The target is the C-terminal domain-containing protein of the Activator of Hsp90 ATPase homologue 1/2-like family from Bacteroidota, shown as what may be a single domain: MSEGKYVKQSYQFNASVADVWDALINPEKTRQYMFGCDPVTGWIPGEALDWVGAEDGITYVKGKLVQFDPPFIFSMTTYDPSAPIQDDYHVVGEYKLSHENGITTMEISQGDFSKVTNGDERFEEAKKSWKSAMEVFRKVVES

The starting design is a minibinder of 67 residues: MREREREREEREERKEKLLEAVAFFFSLFFPGERELLRELKEYIEENEASVVEVLRFFLRLREERRR

The site combines helices, strands and loops of the target. Binder helix 1 lies against a largely hydrophobic surface that includes target Y33, M34, F35, W130, A133 and F137, and the loop after it reaches V61, D80 and F113. Helix 2 touches target E125 and F35, while helix 3 runs past F35 and Y60 toward D80 and S82.

All structures and binding outcomes here are predictions, with no affinity measurements behind them. Each round makes one replacement in the parent sequence, meaning the best design so far, and is judged against it.

Round 1 changes A to S at position 21, in helix 1, and the result is a better predicted binder. The alanine packs against target Y33 and F35, whereas the serine keeps only F35. Elsewhere, binder P31 gains a backbone hydrogen bond to target R122 and binder V51 reaches F35, while some packing by binder S27, L28 and P31 is lost. Serine stays small while adding polarity, but these mixed changes give no clear reason for the gain. S21 enters the parent sequence.

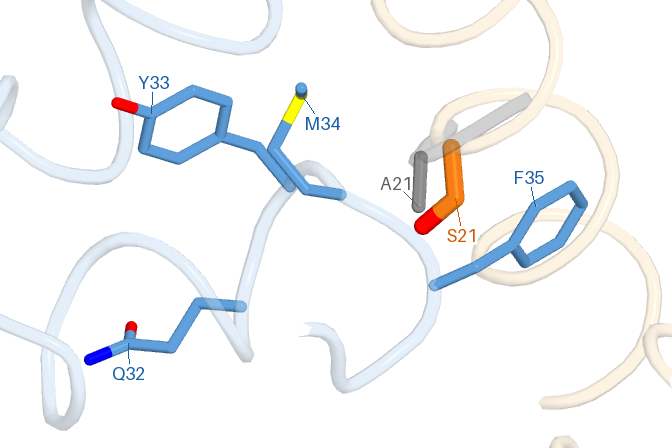
A to S at position 21 beside target Q32, Y33, M34 and F35, with the old side chain gray, the new one orange and target residues blue. Each close-up shows one of several predicted models, with close polar atoms joined by dashes; the text goes by what most predictions agree on, which may be fewer bonds.

In round 2, S to V at position 27 gives a better predicted binder. This helix 1 serine hydrogen bonds to the side chain and backbone of target S129 and packs on W130. Valine gives up the bonds to S129 but packs on A126, S129 and W130, and the backbone hydrogen bond to Q110 survives. Binder R65 also gains a salt bridge to target D80. Covering this partly nonpolar patch is probably worth more than the hydroxyl's bonds, which must compete with water. V27 is carried forward.

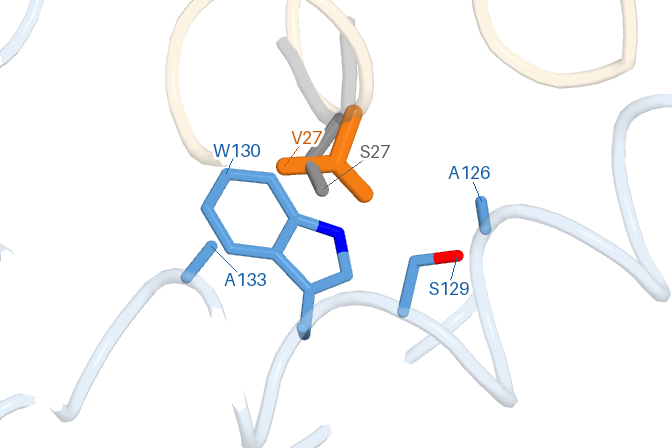
S to V at position 27, with target A126, S129, W130 and A133.

Round 3 tries F to D at position 29, which makes a far poorer predicted binder. At the end of helix 1, the phenylalanine rests against target M34, W51, V61 and T78. With aspartate, no reliable bound arrangement emerges, so there are no new contacts to interpret. Removing a large ring and putting a charge among mostly nonpolar neighbors is likely to be costly on both counts. The parent sequence keeps F29.

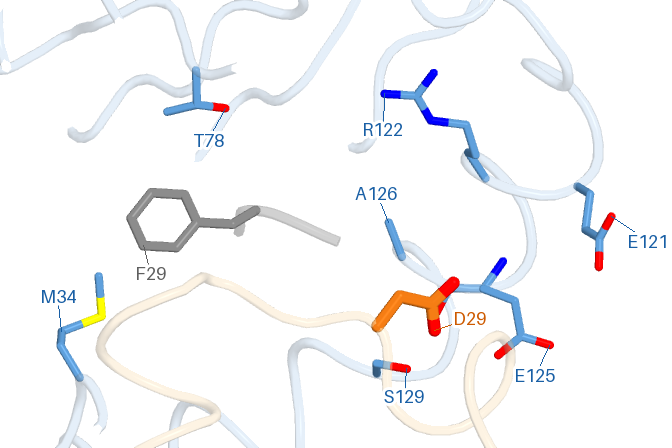
F to D at position 29, laid onto the earlier design's pose, with target M34, T78, E121, R122, E125, A126 and S129.

G to V at position 32, in round 4, yields a far poorer predicted binder. The glycine sits in the loop after helix 1 and only grazes target E121, R122 and E125, yet the valine variant cannot be placed on the target with confidence. Glycine can adopt backbone angles that a branched residue cannot, so the loop may need it to turn, or there may be no room for a side chain. G32 stays.

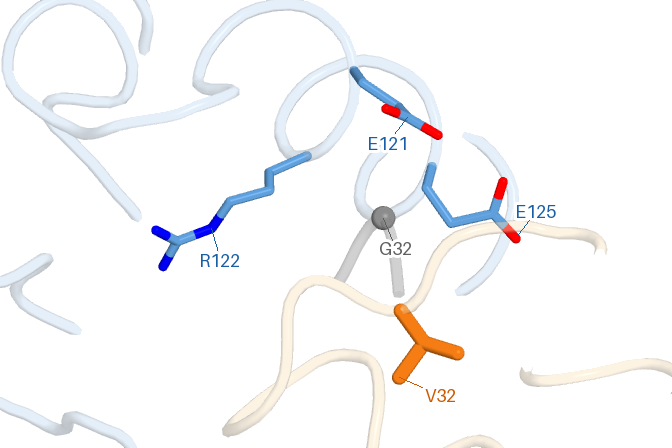
G to V at position 32, near target E121, R122 and E125.

Round 5 replaces L with I at position 55, in helix 3, and the variant is a poorer predicted binder. Both side chains pack on target F35 and Y60, although binder V51 loses contact with F35 and binder R65 with P84. Isoleucine branches closer to the backbone, which may suit the helix or the neighboring rings less well. The contacts alone do not settle the cause, and the replacement is dropped.

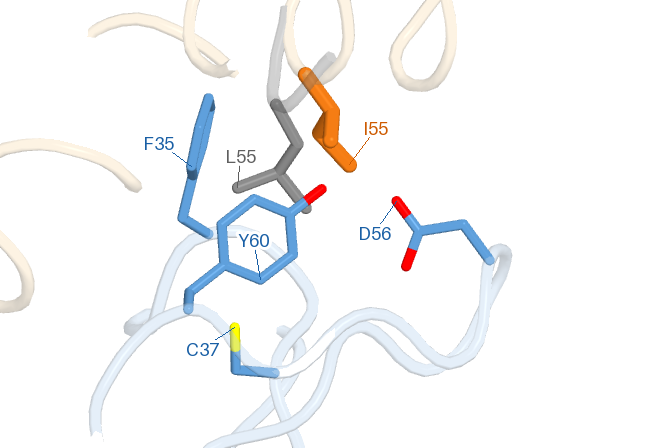
L to I at position 55, with target F35, C37, D56 and Y60.

With P to R at position 31, round 6 produces a far poorer predicted binder. The loop proline packs against target F113 and A126, while the arginine variant has no dependable modelled complex. Proline offers a compact nonpolar surface and restrains the backbone. Arginine plausibly removes both advantages, and it would bring a positive charge near target R122. P31 is retained.

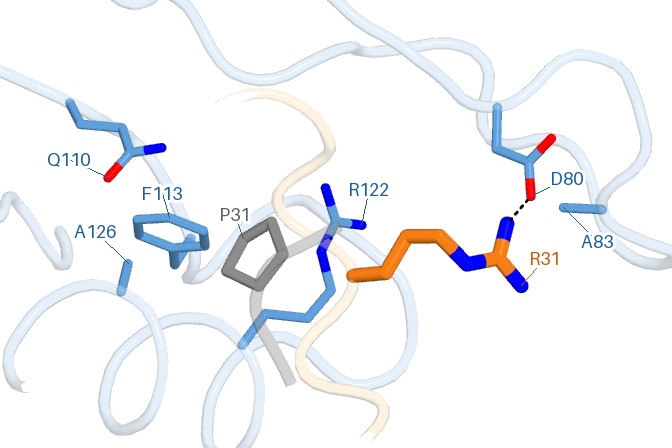
P to R at position 31, among target D80, A83, Q110, F113, R122 and A126.

Round 7 changes L to Q at position 55, and this is a better predicted binder. Glutamine preserves the packing on target F35 and Y60 and adds a hydrogen bond to the F35 backbone. Binder F58 now packs on both rings as well, and binder L59 on target I58. The V51 and R65 contacts lost with isoleucine disappear here too, so their loss hardly explains that earlier result. The position seems to favor a side chain that is unbranched near its base and ends in a hydrogen-bonding group. Q55 joins the parent sequence.

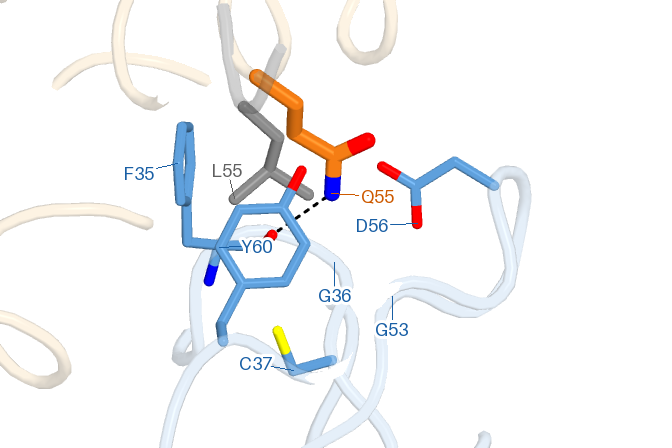
L to Q at position 55, with target F35, G36, C37, G53, D56 and Y60.

In round 8, V to E at position 22 leaves a poorer predicted binder. The helix 1 valine packs on target F35, which the glutamate scarcely reaches. Binder S21, which touches target Y33 in the current parent sequence, loses that contact, while binder A23 gains one with A133. A carboxylate is probably a poor substitute for nonpolar cover beside the F35 ring. V22 remains.

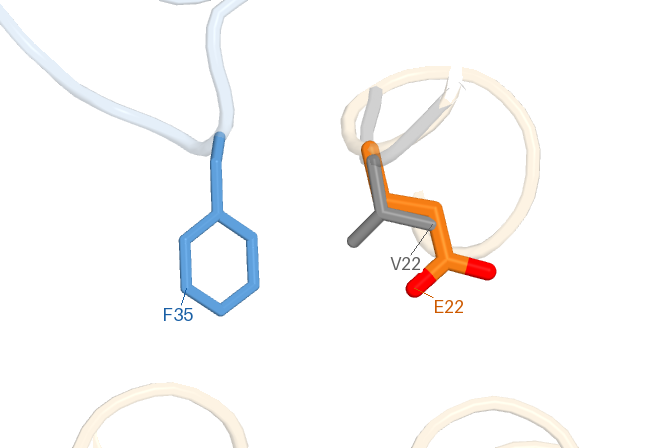
V to E at position 22, next to target F35.

Round 9 takes V to G at position 54, in helix 3, giving a better predicted binder. The valine packs on target F35, the glycine hardly touches it, and no other contact changes. Since glycine also tends to destabilize helices, neither the contacts nor the usual rules explain the gain. Relief of crowding around F35 is one possibility. G54 is adopted.

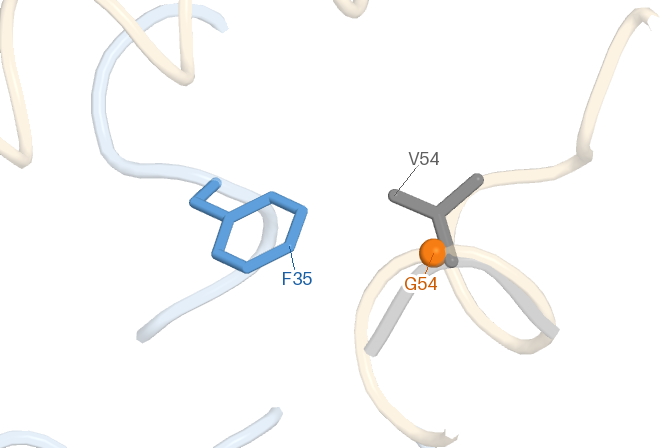
V to G at position 54, beside target F35.

R to K at position 62, in round 10, makes neither a better nor a poorer predicted binder. Both helix 3 residues form a salt bridge with target D80. Arginine also hydrogen bonds to the Y60 backbone, whereas lysine bonds to S82. The shared positive charge may matter more than the choice of hydrogen-bond partner. The parent sequence keeps R62.

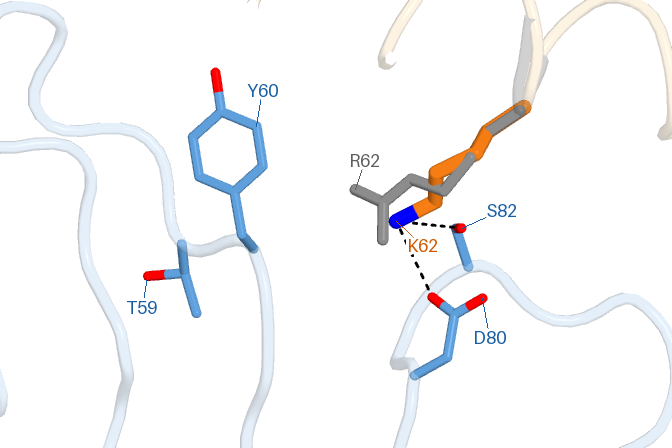
R to K at position 62, with target T59, Y60, D80 and S82.

Round 11 changes V to L at position 52, and predicted binding is essentially unchanged. Either side chain packs from helix 3 against E55 in a target loop. The larger leucine finds no new partner, which suggests that extra nonpolar bulk has little to offer at this acidic edge. V52 is kept.

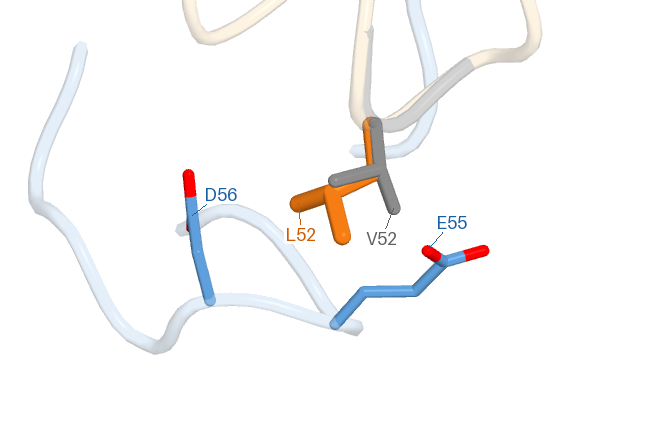
V to L at position 52, near target E55 and D56.

In round 12, R to I at position 66 gives a comparable predicted binder. At the end of helix 3, arginine and isoleucine both pack on target S82. The arginine has no salt bridge to lose here, so its charge appears dispensable. With nothing gained, R66 stays.

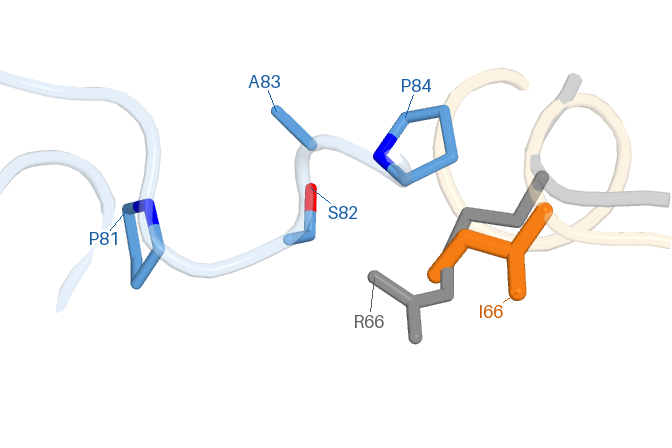
R to I at position 66, with target P81, S82, A83 and P84.

Round 13 replaces F with L at position 24, and a poorer predicted binder results. From helix 1, both residues touch target Y33, M34, W130, A133, M134 and F137. Nearby, binder V27 loses A133 and binder L28 loses M34, although binder S21 gains a backbone hydrogen bond with F35 and binder A23 reaches A133. Having the same neighbors does not guarantee the same fit: leucine probably fills this aromatic-rich pocket less fully than a flat ring. F24 is retained.

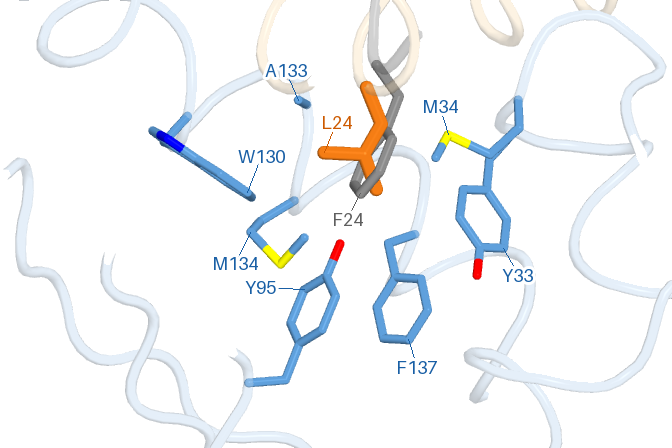
F to L at position 24, surrounded by target Y33, M34, Y95, W130, A133, M134 and F137.

Round 14 makes the replacement F to L at position 25, which is a poorer predicted binder. This helix 1 phenylalanine spans target M34 and F35, while leucine reaches only F35. Binder R65 gains a salt bridge to target D80 and a hydrogen bond to S82, but these apparently fail to offset the lost packing. The parent sequence keeps F25.

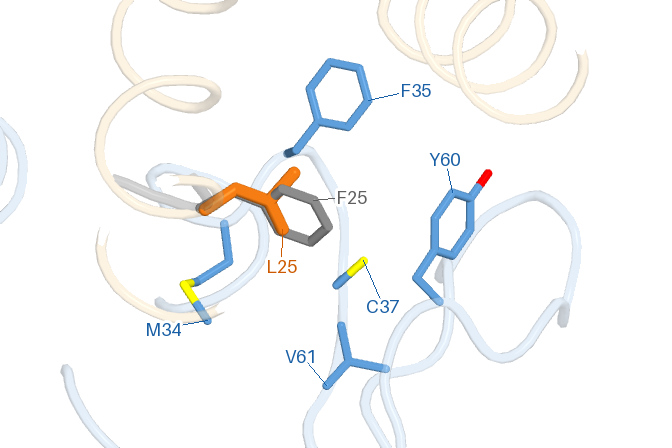
F to L at position 25, with target M34, F35, C37, Y60 and V61.

S to L at position 21, in round 15, gives a poorer predicted binder. The serine packs on target Y33, whereas leucine packs on Q32 and forms a backbone-to-backbone hydrogen bond with F35. Binder F24 gains target Y95, but binder L18, V27 and L28 lose F35, A133 and M34, respectively. The larger side chain may unsettle helix 1. Together with round 1, this suggests that a small, polar residue suits the position, and S21 stays.

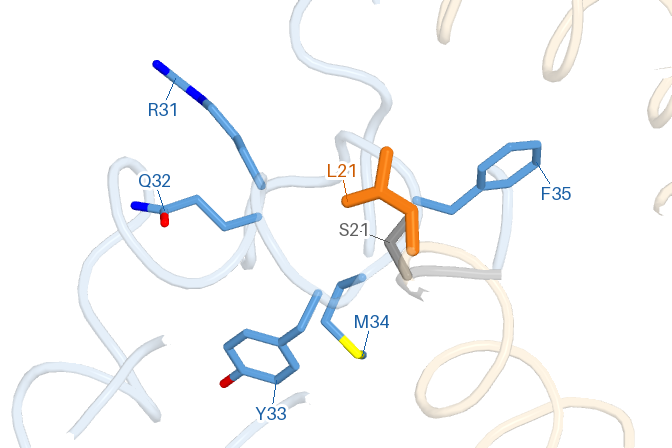
S to L at position 21, with target R31, Q32, Y33, M34 and F35.

Round 16 changes F to Y at position 24, and the variant is about as good a predicted binder as the parent sequence. Tyrosine keeps most of the phenylalanine's packing, losing target M134 but adding a hydrogen bond to Y95. Set beside the leucine result, this supports a preference for an aromatic ring, with the hydroxyl tolerated at no net benefit. F24 remains.

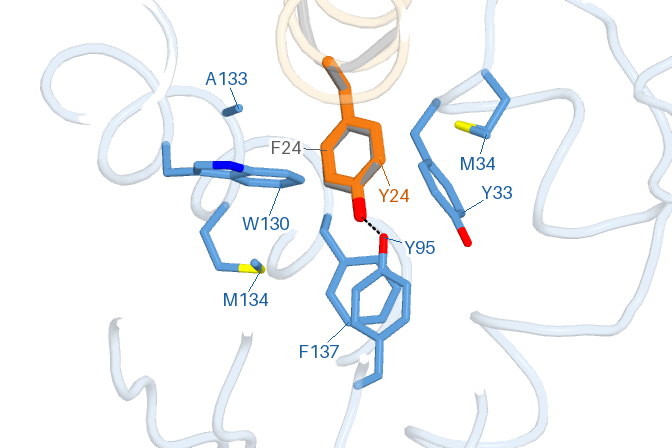
F to Y at position 24, with target Y33, M34, Y95, W130, A133, M134 and F137.

In round 17, R to H at position 66 leaves predicted binding much the same. Arginine only packs on target S82, whereas histidine hydrogen bonds to its side chain and backbone and packs on S82, A83 and P84. Binder R62 also gains packing on D80. As with isoleucine, the outcome barely moves, perhaps because contacts at this helix end are exposed to water and contribute little. R66 is kept.

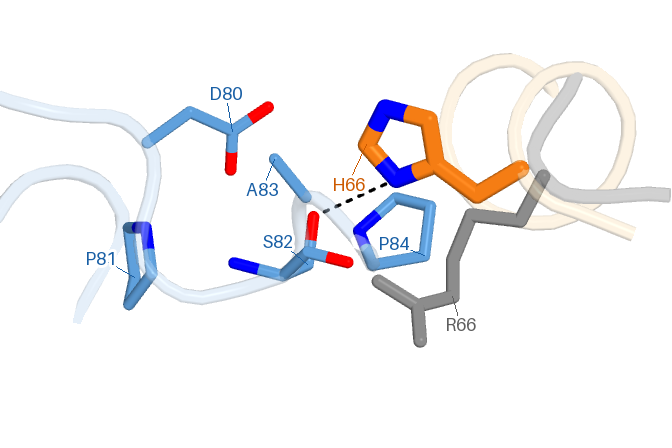
R to H at position 66, with target D80, P81, S82, A83 and P84.

The best design overall is the parent sequence from round 9. It carries A to S at position 21, S to V at position 27, V to G at position 54 and L to Q at position 55. It is a far better predicted binder than the start, and its interface is modelled with confidence.

Its sequence is: MREREREREEREERKEKLLESVAFFFVLFFPGERELLRELKEYIEENEASVVEGQRFFLRLREERRR

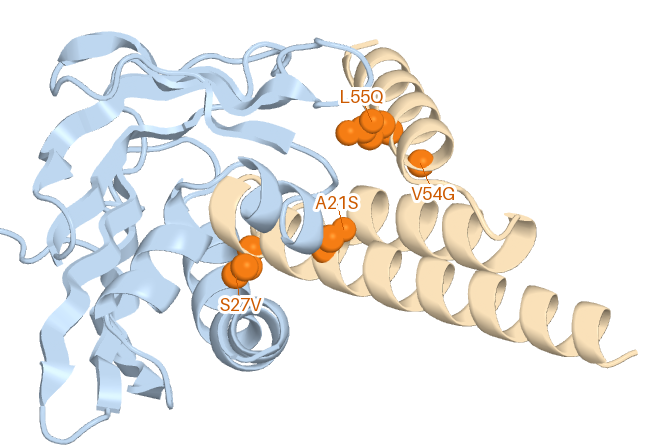
The whole final complex, with the target pale blue, the binder pale orange and side chains that differ from the start as orange spheres.

For this target, the predictions favor a hydrophobic core supplied by binder helix 1. That means an aromatic ring at position 24 for the pocket around target Y33, W130 and F137, F25 across target M34 and F35, and F29 against target W51 and V61. Valine suits position 22 beside target F35 and position 27 beside target W130, while small, polar serine suits position 21. The following loop does best with its P31 and G32 intact.

On helix 3, the predictions favor glutamine at position 55, where it both packs and bonds to the target F35 backbone, and glycine over valine at position 54. Either arginine or lysine at position 62 can pair with target D80, and positions 52 and 66 tolerate the alternatives tried. They argue against acidic residues at binder positions 22 and 29, leucine at 21, 24 or 25, isoleucine at 55, and larger residues in place of the loop's proline and glycine.